# Tuning a nanobody against an HTH domain protein

The target is a helix-turn-helix (HTH) domain protein, possibly just one domain of it.

Target sequence: MGSPGRKPTVADEDILAVFRQASDPVLTTQEVSNELEIGHRGTFDRLKKLVEMDDLSMKKVGDTGAVWWYPAALRNKYQS

The site includes a loop around Asp24 and Val26, strands carrying Lys59, Val61, Val67 and Trp69, and helical residues such as Glu31, Leu74 and Tyr78.

Starting nanobody: QVQLVESGGGSVQAGGSLRLSCAASGSDYDIIIVGWFRQAPGKEREGVAALVVEDGSAYYADSVKGRFTVSLDNAKNTVYLQMNSLKPEDTALYYCAAFVVGPDGSKVSSAFGYWGQGTQVTVSA

The two are predicted to dock like this:
């Protein structure tokens, strides 16, 4: 039996799982947004917070773009 | 366009060392990750190591961890793979490859889209 606050909220672990499951080592904001129930702007805000917490890394590209990667997921990319 | 050129391959006895270089040149693309890959005859290409250019983080396949080290020389735009304690099973054609994004922030290709021509490493028993 879950509490009411668990089910409708995308957790940080759901976001990190997008990176763990992706075949690409680096994702754009739109690519992450496509995998979540969060729009592009909300996705950017969540990703930025995860970078501030040292869970993700990012680089700004061009005028308005950003790319993101999850260091732990890169380790899995190179196993087996 | 990004161009990658590997060098430093050669023949060495087991237990020896080699250092491979991957020199990068090119125009308006941002290189995000440089990866080292290898392919032995009759086998599928496998990832060996990777370096994230932005922060210098490095990642290694289990088979080479503790023996190989990847590093970056920003002044020369060159990524190195130091290979120590080499074994006959390390014999392969070694490639560097880059994951890049274009000037508008879009991906140029999925996965690693730019590859060098490879440098041969041969390790004798």
């Amino acid at each position: 039996m879950g509490s009411p606050g668990r089910k409708p909220t995308v957790a940080d672990e759901d976001i990190l799982a997008v990176f763990r499951q992706a075949s690409d080592p680096v994702l754009t904001t739109q690519e992450v947004s496509n995998e979540l129930e969060i729009g592009h702007r909300g996705t950017f805000d969540r990703l930025k917070k995860l970078v501030e917490m040292d869970d993700l890394s990012m680089k700004k590209v061009g005028d308005t773009g950003a790319v993101w990667w999850y260091p732990a997921a890169l380790r899995n990319k190179y196993q087996s | 366009q990004v161009q990658l050129v590997e060098s430093g391959g050669g023949s060495v006895q087991a237990g020896g060392s080699l250092r491979l270089s991957c020199a990068a040149s090119g125009s308006d693309y941002d290189i995000i990750i440089v990866g080292w890959f290898r392919q032995a005859p009759g086998k599928e290409r496998e990832g060996v190591a990777a370096l994230v250019v932005e922060d210098g983080s490095a990642y290694y396949a289990d088979s080479v961890k503790g023996r190989f080290t990847v590093s970056l020389d920003n002044a020369k735009n060159t990524v190195y793979l130091q290979m120590n304690s080499l074994k006959p099973e390390d014999t392969a054609l070694y490639y560097c490859a880059a994951f890049v994004v274009g000037p508008d922030g879009s991906k140029v290709s999925s996965a690693f889209g730019y590859w060098g021509q490879g440098t041969q490493v041969t390790v004798s028993a």

All structures here are computed models, so the binding outcomes are predictions rather than measurements. Each variant is compared with the current lead, initially the starting nanobody.

## Proline 103 to glutamate

Pro103, in the binder's CDR3 loop, only grazes target Gly62. With glutamate, predicted affinity is about the same. The contact stays marginal, so the charge probably finds no partner.

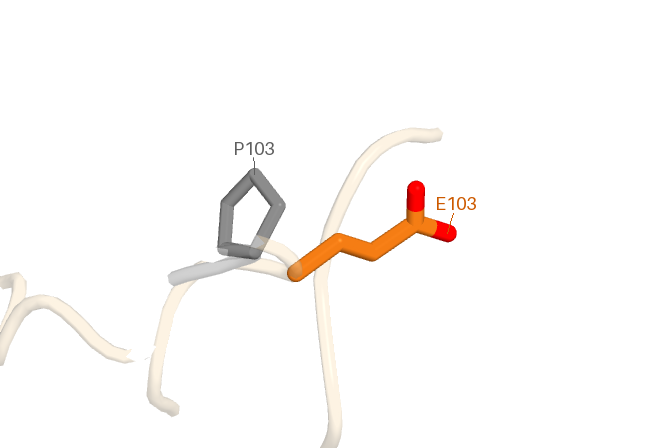
Proline 103 to glutamate, old side chain gray and new orange, with no target residue (blue in close-ups) near enough to draw. Here and below, any dashes link polar atoms that lie close in one sampled model; the discussion ignores those that don't recur across predictions.

## Alanine 50 to tyrosine

Ala50 in CDR2 rests against target Tyr78. The predicted effect of tyrosine is neutral. It keeps that contact, packs against target Leu74 and hydrogen-bonds to its backbone, so added contacts do not guarantee a gain.

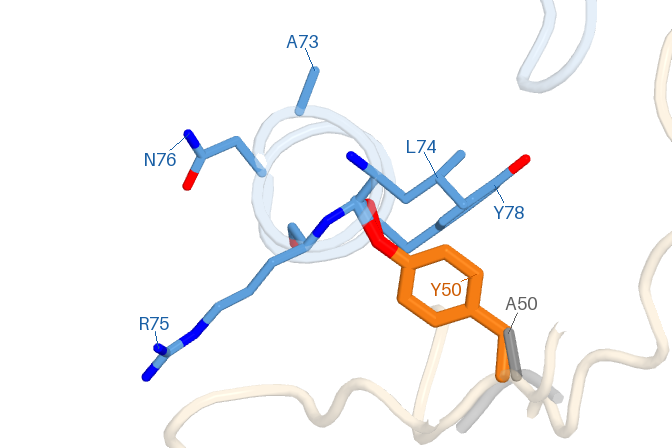
Alanine 50 to tyrosine, near target Leu74, Arg75 and Tyr78.

## Valine 52 to isoleucine

Val52 in CDR2 contacts target Trp69. Isoleucine leaves predicted binding essentially unchanged, although its extra carbon brings target Leu74 within reach too.

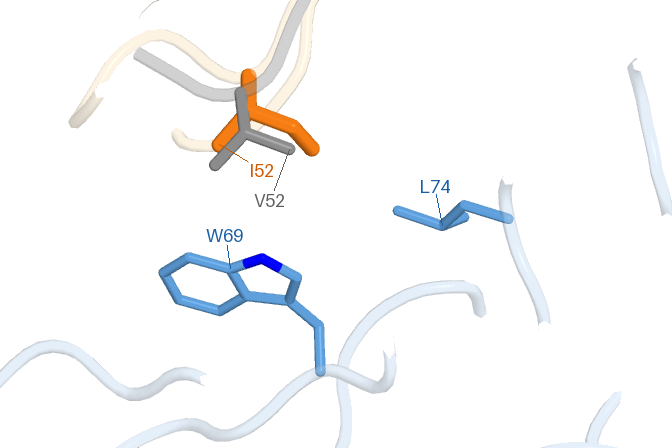
Valine 52 to isoleucine, with target Trp69 and Leu74.

## Isoleucine 33 to proline

Ile33 in CDR1 sits against target Pro25, Val26 and Leu74. The proline variant is predicted to bind more weakly. It cannot be placed reliably, but proline may distort the backbone while removing useful hydrophobic bulk.

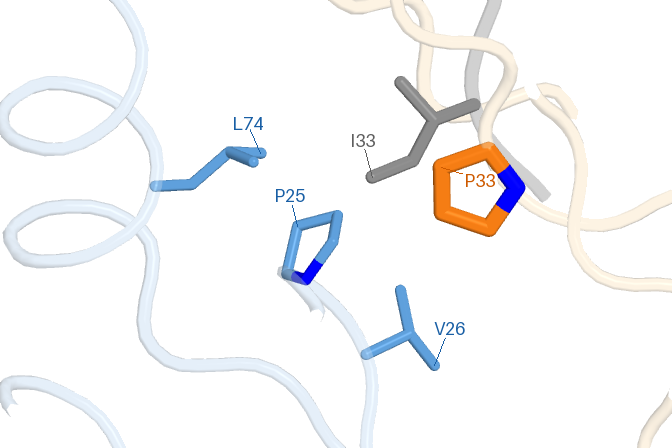
Isoleucine 33 to proline, with target Pro25, Val26 and Leu74.

## Phenylalanine 112 to leucine

Phe112 in CDR3 brushes target Pro25 and Tyr78. Predicted affinity hardly moves with leucine, which makes no lasting target contact. Binder Ile33 gains target Trp69 while binder Phe99 loses target Val26, shifts that may cancel.

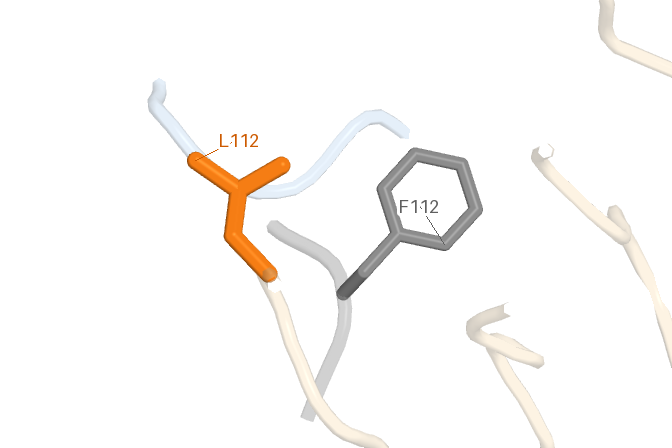
Phenylalanine 112 to leucine, with the old binder superimposed on the new pose.

## Isoleucine 32 to leucine

Ile32 in CDR1 touches target Val26, Lys59 and Trp69. The leucine variant is predicted to bind about equally well. It trades Trp69 for target Val67, suggesting that either hydrophobic shape fits.

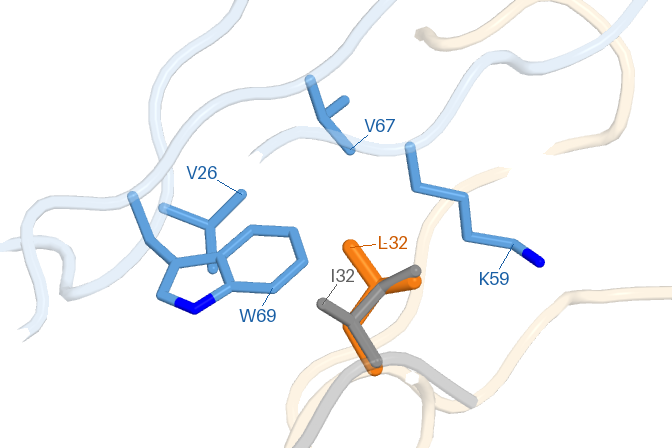
Isoleucine 32 to leucine, among target Val26, Lys59, Val67 and Trp69.

## Aspartate 30 to valine

Asp30 in CDR1 lies against target Lys59. With valine, predicted affinity is far higher, and this variant becomes the current lead.

Val30 now meets target Val61. Binder Phe99 gains target Asp24 and binder Val101 gains target Val67, while binder Ile32 loses Lys59. The aspartate had no salt bridge to give up, so exchanging a water-loving carboxylate for hydrophobic packing plausibly helps the loops settle.

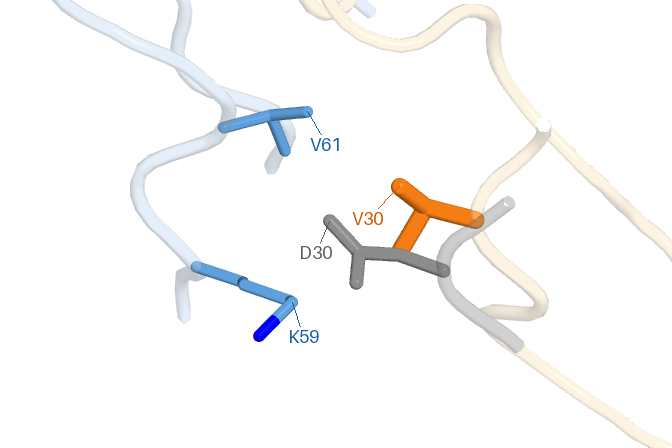
Aspartate 30 to valine, with target Lys59 and Val61.

## Valine 52 to isoleucine, alongside Val30

Binder Val52 still contacts target Trp69. This time isoleucine is predicted to destabilize the complex. It again adds target Leu74, so its contacts do not explain the difference; a mutation's effect can depend on its background.

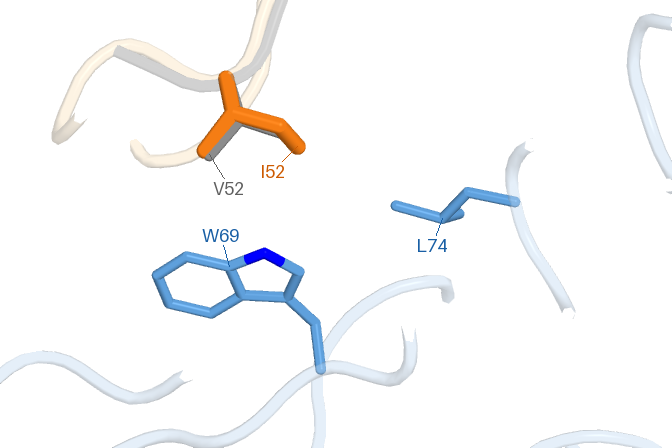
Valine 52 to isoleucine, beside target Trp69 and Leu74.

## Aspartate 104 to leucine

Asp104 in CDR3 skims target Val61 and Gly65. Leucine lowers predicted affinity. Its contacts are just as faint, so it probably adds hydrophobic surface without burying it.

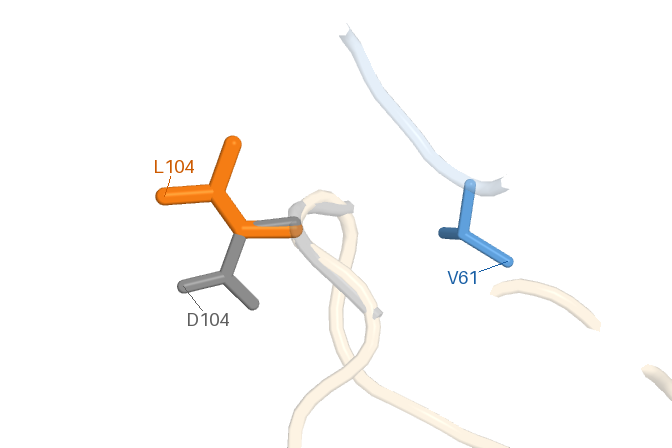
Aspartate 104 to leucine, near target Val61.

## Glycine 105 to leucine

Gly105 in CDR3 lightly touches target Thr28, Val61 and Val67. The predicted effect of leucine is strongly negative. It presses against target Thr28, Val61 and Gly65, but binder Pro103 loses the backbone hydrogen bond it makes with target Gly62 in the current lead. Target Tyr78 also swaps binder Tyr59 for Phe37. The added bulk may reshape the loop and shift the nanobody.

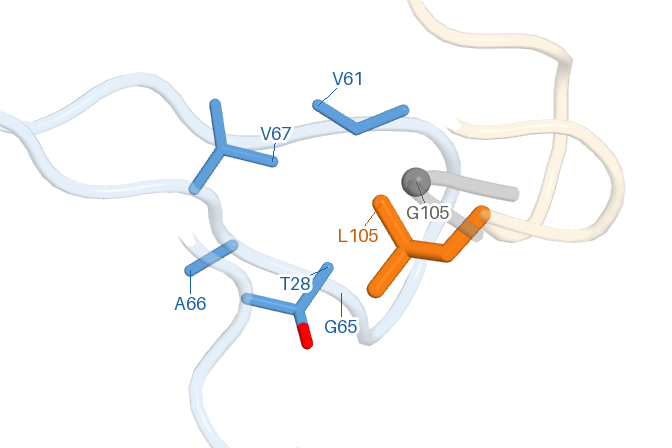
Glycine 105 to leucine, with target Thr28, Val61, Gly65 and Val67.

## Proline 103 to lysine

Binder Pro103 and target Gly62 are hydrogen-bonded backbone to backbone. The lysine variant is predicted to bind more weakly. Lys103 only grazes target Val61 and Gly62, the bond is gone, and binder Val101 loses target Val67. Proline may support a loop shape that matters once this bond forms, which would fit glutamate's neutral result earlier.

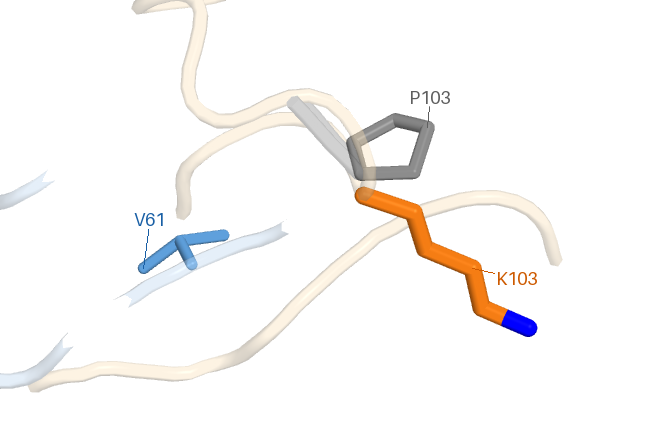
Proline 103 to lysine, near target Val61.

## Phenylalanine 99 to tryptophan

Phe99 in CDR3 covers target Asp24, Pro25 and Val26. Predicted affinity is lower with tryptophan. Those contacts persist, but binder Lys107 loses its hydrogen bond to the Val26 backbone, perhaps because the larger ring crowds it.

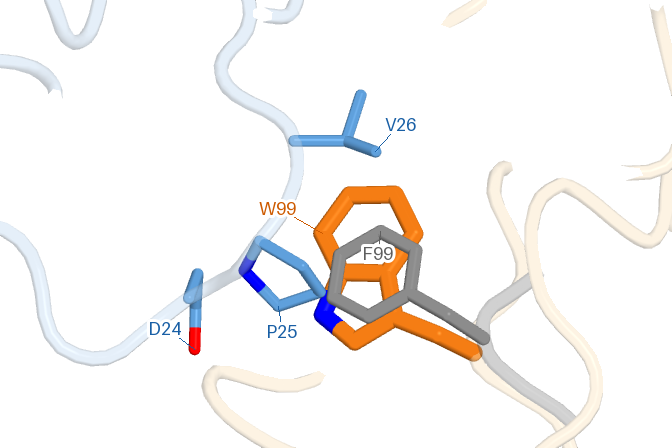
Phenylalanine 99 to tryptophan, with target Asp24, Pro25 and Val26.

## Tyrosine 59 to tryptophan

Tyr59 in CDR2 lies along target Leu74, Arg75 and Tyr78. Tryptophan is predicted to destabilize the complex severely. It keeps Leu74 and Arg75 and hydrogen-bonds to the backbone of target Pro71, but loses Tyr78. The wider ring probably fits this helical surface poorly.

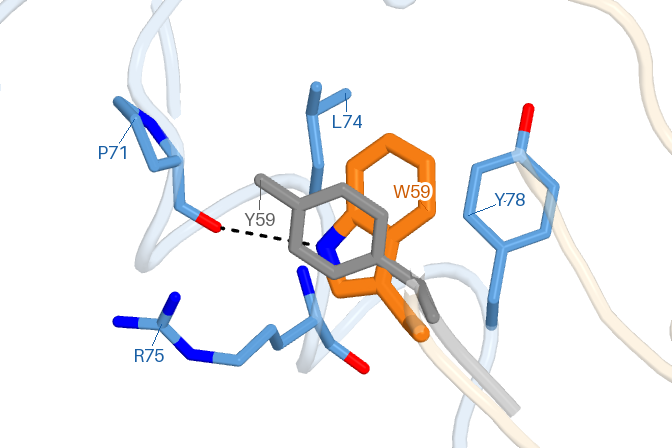
Tyrosine 59 to tryptophan, with target Pro71, Leu74, Arg75 and Tyr78.

## Alanine 58 to proline

Ala58 in CDR2 has no consistent contact with the target. The proline variant is predicted to bind more tightly and becomes the current lead, retaining Val30. Pro58 makes no lasting contact either, so the benefit may come from stiffening the backbone beside binder Tyr59.

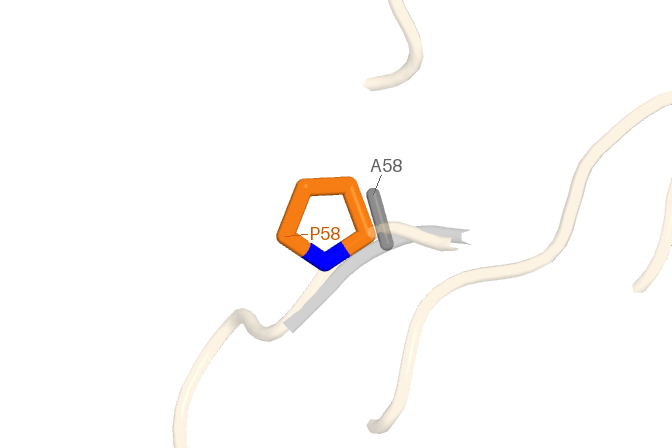
Alanine 58 to proline, with no target residue close enough to show.

## Serine 110 to asparagine

Ser110 in CDR3 just reaches target Asp24. Asparagine makes no appreciable difference to predicted binding. Its contact is equally slight, suggesting a peripheral position.

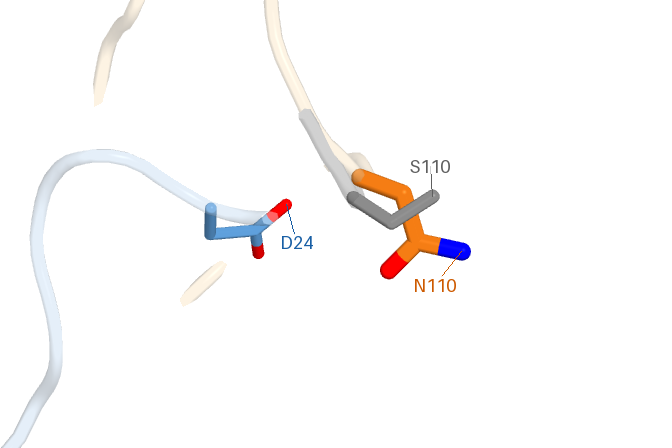
Serine 110 to asparagine, near target Asp24.

## Isoleucine 32 to glutamate

Binder Ile32 now rests on target Val26. With glutamate, predicted affinity is far lower, and the modelled arrangement is too uncertain to read contacts from. Since leucine was tolerated, the likely problem is placing a charge against a hydrophobic patch.

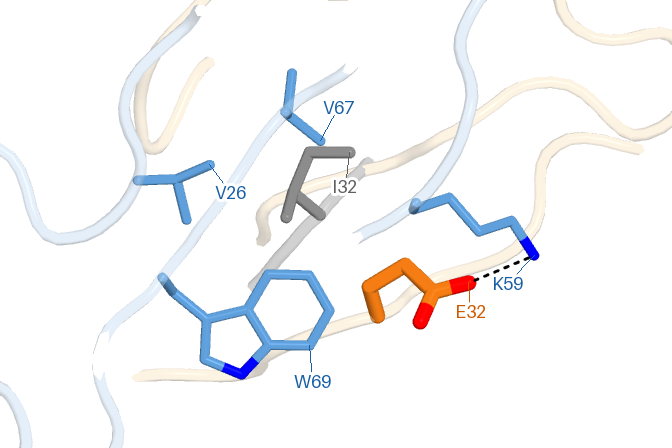
Isoleucine 32 to glutamate, among target Val26, Lys59, Val67 and Trp69.

## Aspartate 104 to leucine, alongside Pro58

Binder Asp104 remains at the fringe of target Val61 and Gly65. The predicted effect of leucine is again negative. It still makes only glancing contact, consistent with a position better suited to a polar residue.

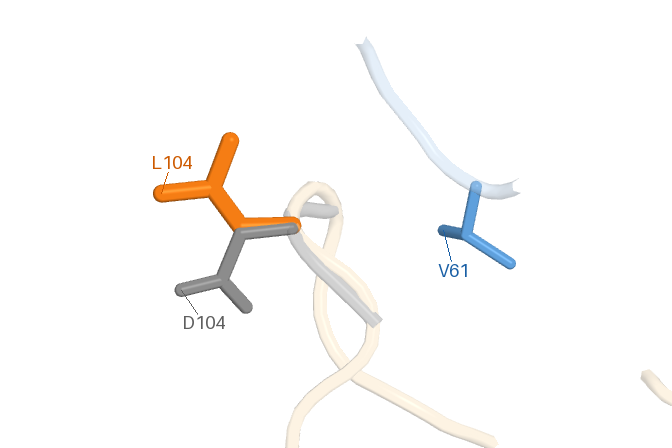
Aspartate 104 to leucine, beside target Val61.

## Alanine 111 to asparagine

Ala111 in CDR3 hydrogen-bonds through its backbone to target Asp24. Asparagine is predicted to stabilize the complex, and the mutation is kept. Asn111 makes the same bond, so the contacts leave the gain unexplained.

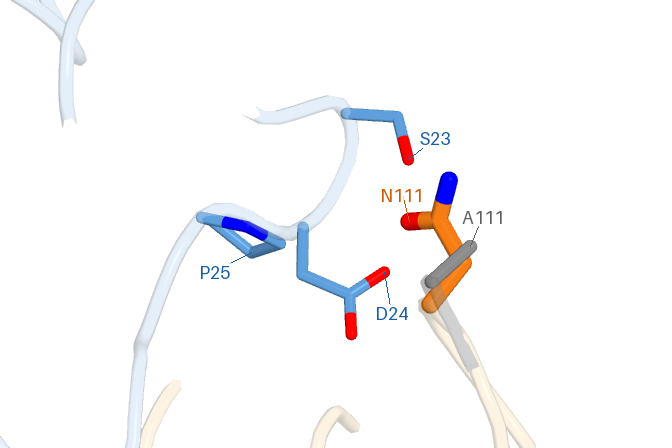
Alanine 111 to asparagine, with target Ser23, Asp24 and Pro25.

## What this target wants from a binder

The best design combines aspartate 30 to valine, alanine 58 to proline and alanine 111 to asparagine. It is predicted to bind far more tightly than the starting nanobody, with a confidently modelled interface.

Final sequence: QVQLVESGGGSVQAGGSLRLSCAASGSDYVIIIVGWFRQAPGKEREGVAALVVEDGSPYYADSVKGRFTVSLDNAKNTVYLQMNSLKPEDTALYYCAAFVVGPDGSKVSSNFGYWGQGTQVTVSA

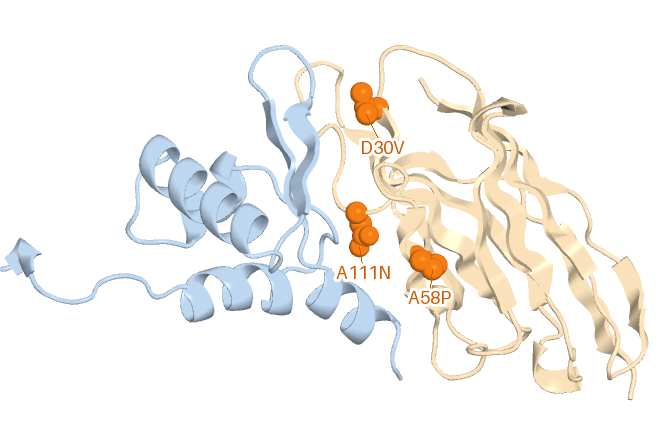
The final complex, target pale blue and binder pale orange, with mutated side chains as orange spheres.

The predictions favor aliphatic side chains at binder positions 30, 32 and 33, which join binder Val101 in covering target Pro25, Val26, Val61 and Val67. They prefer phenylalanine at binder position 99 and tyrosine at 59 over tryptophan, and valine at 52 against target Trp69. Binder Pro58 and Asn111 are favored despite adding no contacts.

Polar anchors complete the modelled interface. Binder Glu54 forms a salt bridge with target Lys59, and binder Lys107 with target Asp24 and Glu31, though no variant tests either. Binder Pro103 holds the backbone bond to target Gly62.

In the binder, the predictions argue against glutamate at 32, proline at 33, lysine at 103 and leucine at 104 or 105. They favor hydrophobic side chains that fit the target's nonpolar surface without disturbing neighboring hydrogen bonds.